Mutating an antibody Fv against holo-[acyl-carrier-protein] synthase

The target is holo-[acyl-carrier-protein] synthase from Chloroflexota: MKIASGVDLVEIERFESALSRHGNRLLERVFTTAELEEAGNHPASLAARFAAKEAVAKALGTGIGPVSWREIEIRRGSARQPLLSLHGAAAQLSADLGLVHWSISLSHSQETAVAVAFAVGD

The starting Fv, numbered sequentially along each chain: VH: EVQLQQSGPELVKPGASVKMSCKASGYDMKEYFLHWVKQKPGQGLEWIGFIFAAVNWIKYNEKFKGKATLTSDKSSSTAYMELSSLTSKDSAVYYCARLPNEESEFDYWGQGTTLTVSS VL: DVLMTQTPLSLPVSLGDQASISCRSSQSFLKDEFDTFIEWYLQKPGQSPKLLIYKISERASGVPDRFSGSGSGTDFTLKISRVEAEDLGVYYCFQSYQLPLTFGGGTKLEIK

All structures and binding effects here are predicted by computation, and none is measured in a laboratory.

Trial 1. With the starting Fv as the baseline, what does heavy F33->S + heavy N56->T do? Heavy F33 rests against target L19, S20 and G23, while heavy N56 grazes target N41.

Result: Computed binding is about unchanged, so the baseline stays. The serine hydrogen-bonds to the backbone of target S20, as heavy H35 now does, and the threonine makes no lasting contact. Heavy W57 loses target E16. The new polar contacts may offset the lost packing.

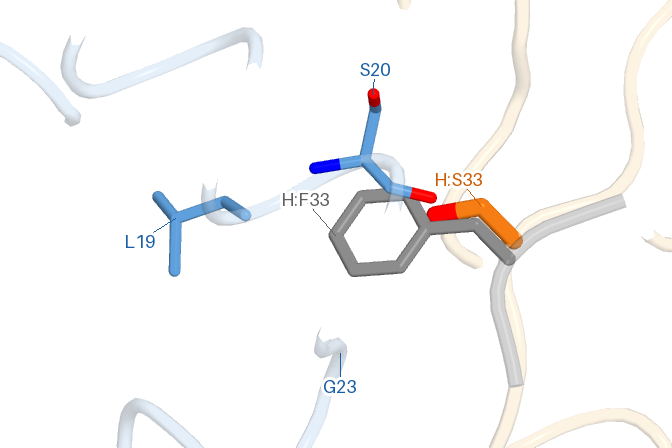
Heavy F33->S beside target L19, S20 and G23, with the old side chain gray, the new one orange and the target's residues blue. These views use one predicted model apiece and draw its polar contacts as dashes; some don't hold up in repeat predictions, and the text doesn't count them.

Trial 2. What happens with heavy E103->I? This CDR-H3 glutamate lies against target R25 and forms salt bridges with R25 and R29.

Result: Computed binding goes down sharply, and the mutation is dropped. The variant has no reliable pose from which to read contacts. Isoleucine cannot pair with arginine's charge, which is the likely cost.

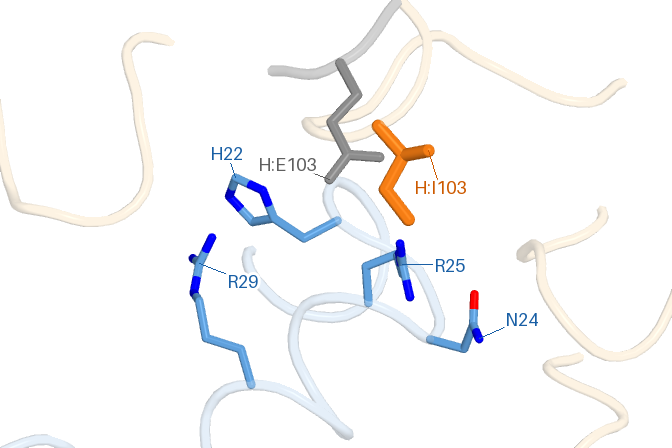
Heavy E103->I with target H22, N24, R25 and R29.

Trial 3. How does light D35->R fare? The aspartate, in CDR-L1, hydrogen-bonds through its backbone to target R14.

Result: Down goes computed binding, by a large margin, and the aspartate stays. The pose is uncertain, but a long, positive side chain may be unwelcome near target arginines such as R14 and R21.

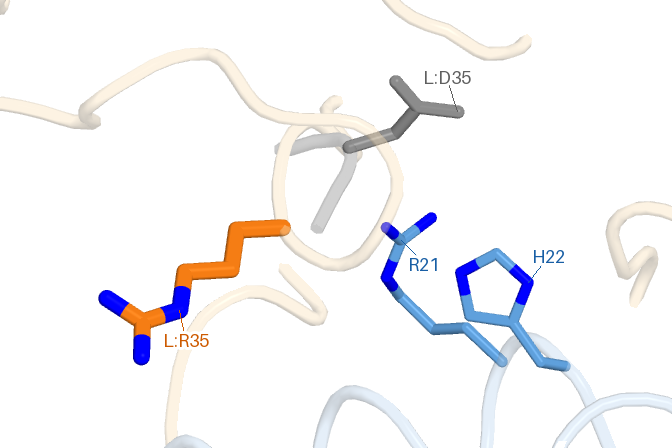
Light D35->R with target R21 and H22.

Trial 4. What follows from light E33->I? This glutamate touches target E54, placing like charges close together.

Result: Computed binding goes down steeply, leaving the baseline as it is. No trustworthy pose emerges, and the original contacts do not explain the loss. Removing an apparent repulsion does not guarantee a gain.

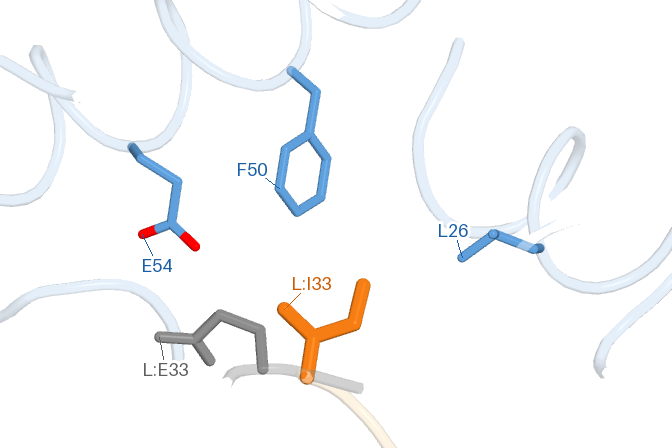
Light E33->I with target L26, F50 and E54.

Trial 5. What does light F34->M + light E39->I do? Light F34 nestles against target R14, F15, A18 and F50, and its backbone hydrogen-bonds to R14. Light E39 forms a salt bridge with target R21.

Result: The pair is discarded, as computed binding goes far down and the Fv cannot be placed with confidence. Losing the ring, the charge pair or both could be responsible.

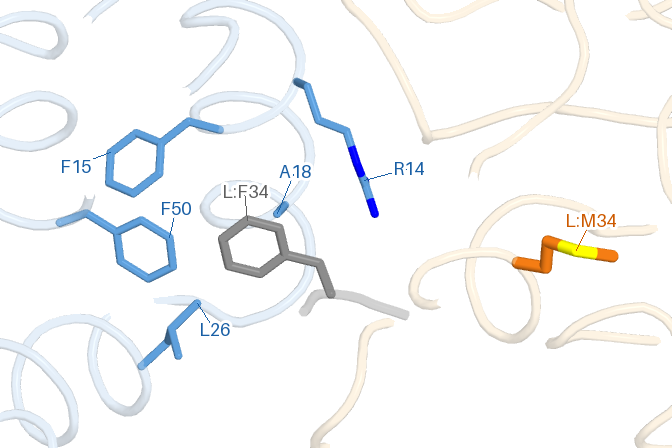
Light F34->M, laid onto the earlier design's pose, with target R14, F15, A18, L26 and F50.

Trial 6. What about heavy M29->F? The methionine, in CDR-H1, makes no consistent contact with the target.

Result: Computed binding holds level, and the baseline stands. The phenylalanine also stays clear of the target, probably why it matters little. Heavy W57 loses its hydrogen bond to target E16 at no evident cost.

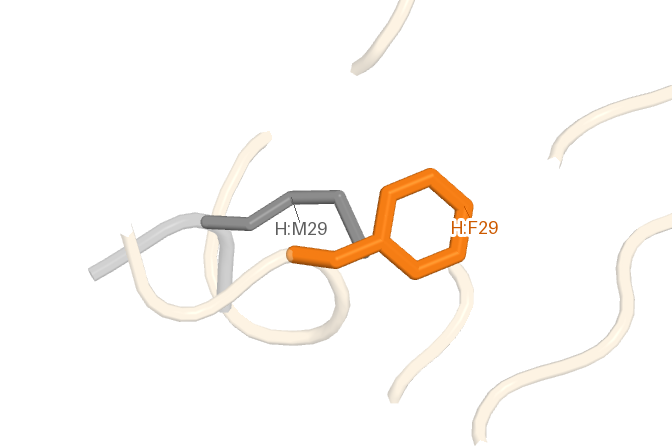
Heavy M29->F, with no target residue close enough to draw.

Trial 7. How does heavy F33->L + light F37->M fare? The heavy ring covers target L19, S20 and G23, and the light ring leans on target R21.

Result: Computed binding goes down a long way, and neither mutation is kept. There is no dependable pose. Trial 1 tolerates serine at heavy 33, so suspicion falls on losing the light ring, though leucine could fit poorly in its own right.

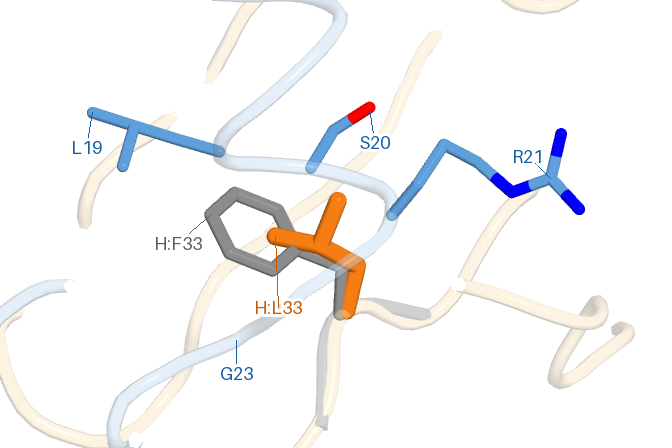
Heavy F33->L, laid onto the earlier design's pose, with target L19, S20, R21 and G23.

Trial 8. What happens with light D35->Y + light L99->I? Light D35 has its backbone hydrogen bond to target R14, and light L99 lies along target E13, E16 and S17.

Result: Again computed binding goes down heavily, the pose is unresolved and the baseline remains. Both replacements of light D35 are bulky and remove its negative charge, a possible shared cause, but the isoleucine may contribute here.

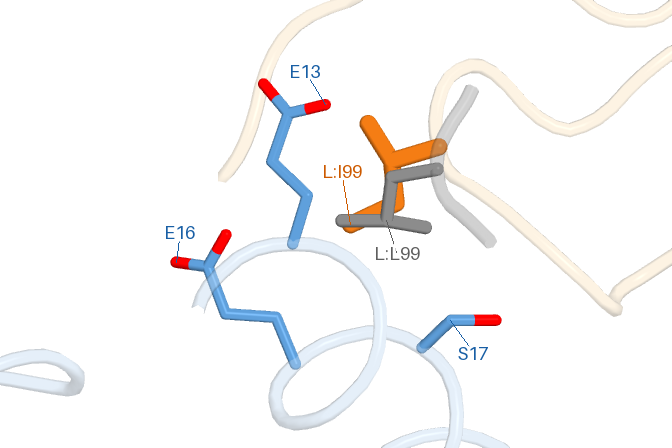
Light L99->I with target E13, E16 and S17.

Trial 9. What does light S96->A do? This CDR-L3 serine touches and hydrogen-bonds to target R21, while its backbone bonds to target S17.

Result: Computed binding goes up, and this variant becomes the baseline. Alanine keeps the backbone bond and the packing but gives up the hydrogen bond to target R21. Heavy E102 gains a backbone-to-backbone bond with that arginine, and light D35 reaches target H22, while heavy F33 and W57 each give up some contact. Removing the hydroxyl may let the loops settle better around target R21.

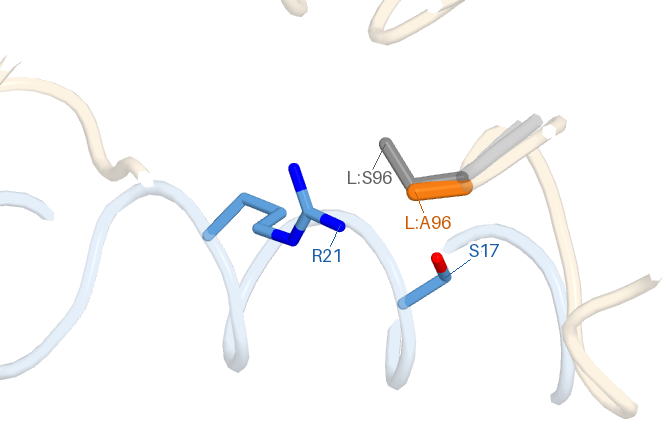
Light S96->A with target S17 and R21.

Trial 10. What follows from light Q98->K + light L101->Q? In the current baseline, light Q98 rests on target R14, and light L101 only brushes target S17.

Result: Up goes computed binding, and both mutations join the baseline. The lysine forms a salt bridge with target E11 and lies against E13. The glutamine hydrogen-bonds to target S17 and S20. Each seems suited to its acidic or polar neighbours, but their shares of the gain cannot be separated.

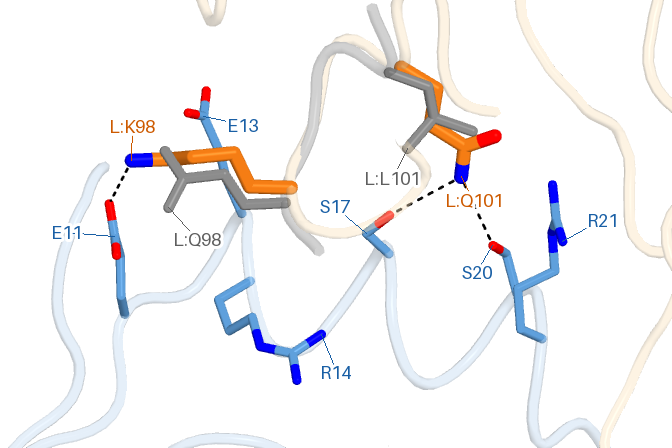
Light Q98->K + light L101->Q with target E11, E13, R14, S17, S20 and R21.

Trial 11. How does light E33->D fare? The glutamate now sits against target F50, still near the like charge of E54.

Result: Computed binding barely moves, so the glutamate stays. Aspartate touches target F50 and W69 but remains close to E54. Shortening the side chain presumably leaves any repulsion unrelieved.

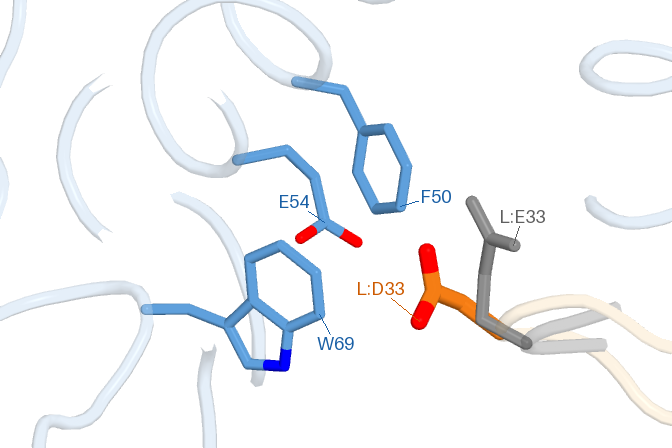
Light E33->D with target F50, E54 and W69.

Trial 12. What about heavy M29->F + light A96->G? Heavy M29 stays off the target, while light A96 touches target R21 and bonds through its backbone to S17.

Result: There is no clear change in computed binding, and neither is adopted. The phenylalanine again finds no partner. Glycine keeps the backbone bond but loses target R21, as do heavy N101 and the backbone of heavy E102, which bonds to target H22 instead. Being small and free of a hydroxyl may matter more at light 96 than having a methyl group.

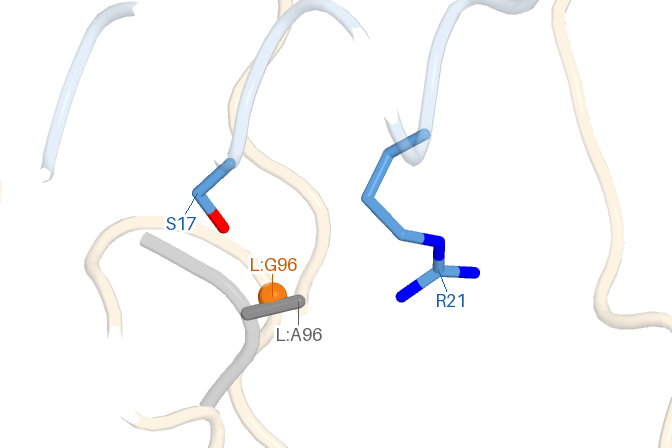
Light A96->G with target S17 and R21.

Trial 13. What does heavy E103->I + light D32->N do? These acids form salt bridges with target R25 and R14, respectively.

Result: Computed binding goes down, and the baseline is retained. Isoleucine still touches target R25 and asparagine hydrogen-bonds to R14, but neither pairs charges. Light D35 also loses its bond to target R14, and light F34 leaves H22. Trial 2 makes the heavy mutation the likelier cause.

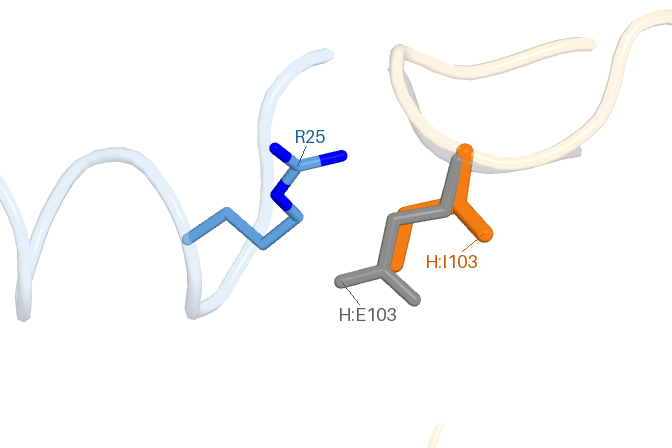
Heavy E103->I with target R25.

Trial 14. What happens with light E33->F + light L99->V? Light E33 adjoins target F50 and E54. Light L99 lies along target E13, E16 and S17, with a backbone-to-backbone bond to E13.

Result: Computed binding stays about where it is, as does the baseline. Valine preserves the leucine's contacts, and the ring settles among target L26, F50 and W69. The better-looking chemistry brings no net gain, and the contacts do not say why.

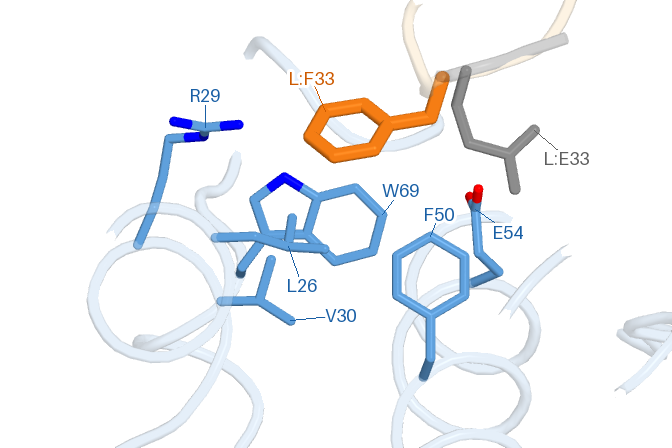
Light E33->F with target L26, R29, V30, F50, E54 and W69.

Trial 15. How does light D32->S + light E33->F fare? Light D32 pairs with target R14, and light E33 touches target F50 near E54.

Result: Computed binding goes up, and both mutations are kept. The serine hardly reaches target R14, while the ring lies against F50 without the charge repulsion. Heavy E31 and H35 gain bonds to the backbone of target N24 and S20, respectively, although heavy E102 loses its links to target R21 and R29. Since the ring brings no gain in trial 14, the serine or the combination may help by letting the Fv reseat.

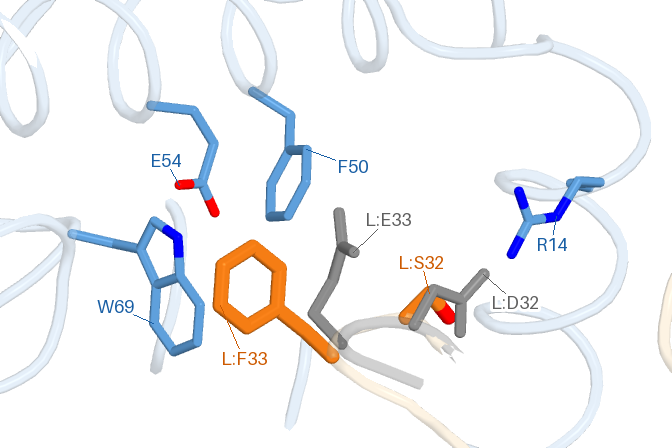
Light E33->F + light D32->S with target R14, F50, E54 and W69.

The best design is that of trial 15, with computed binding far above the start and a confidently predicted interface. It carries light D32->S + E33->F + S96->A + Q98->K + L101->Q and an unchanged heavy chain: VH: EVQLQQSGPELVKPGASVKMSCKASGYDMKEYFLHWVKQKPGQGLEWIGFIFAAVNWIKYNEKFKGKATLTSDKSSSTAYMELSSLTSKDSAVYYCARLPNEESEFDYWGQGTTLTVSS VL: DVLMTQTPLSLPVSLGDQASISCRSSQSFLKSFFDTFIEWYLQKPGQSPKLLIYKISERASGVPDRFSGSGSGTDFTLKISRVEAEDLGVYYCFQAYKLPQTFGGGTKLEIK

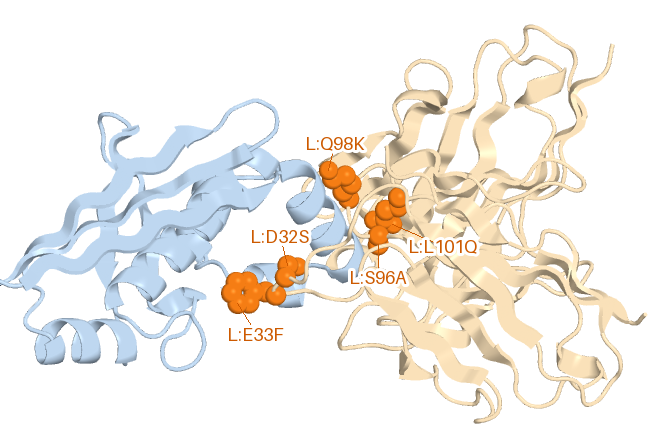
The final complex, with the target pale blue, the binder pale orange and the side chains that differ from the start as orange spheres.

The predictions favor a binder that grips the target helix from E13 to H22 and matches the charges around it. Heavy E103 should stay acidic for target R25 or R29. Light E39 pairs with target R21 and heavy K59 with target E16, though neither is tested alone. Light 96 does best small and without a hydroxyl. Lysine at light 98 and glutamine at light 101 are favored together, facing target E11 and the serines S17 and S20.

Aromatic rings supply much of the modelled packing: heavy F33, F52 and W57 around target L19, G23 and P43, and light F33 and F34 against target F50. The ring at light 33 gains only alongside serine at light 32, so the salt bridge from light D32 appears dispensable.

The predictions argue against isoleucine at heavy 103 or light 33 and against bulky replacements for light D35. Light F34, F37 and E39 are more tentatively worth preserving, since each is replaced only as part of a losing pair.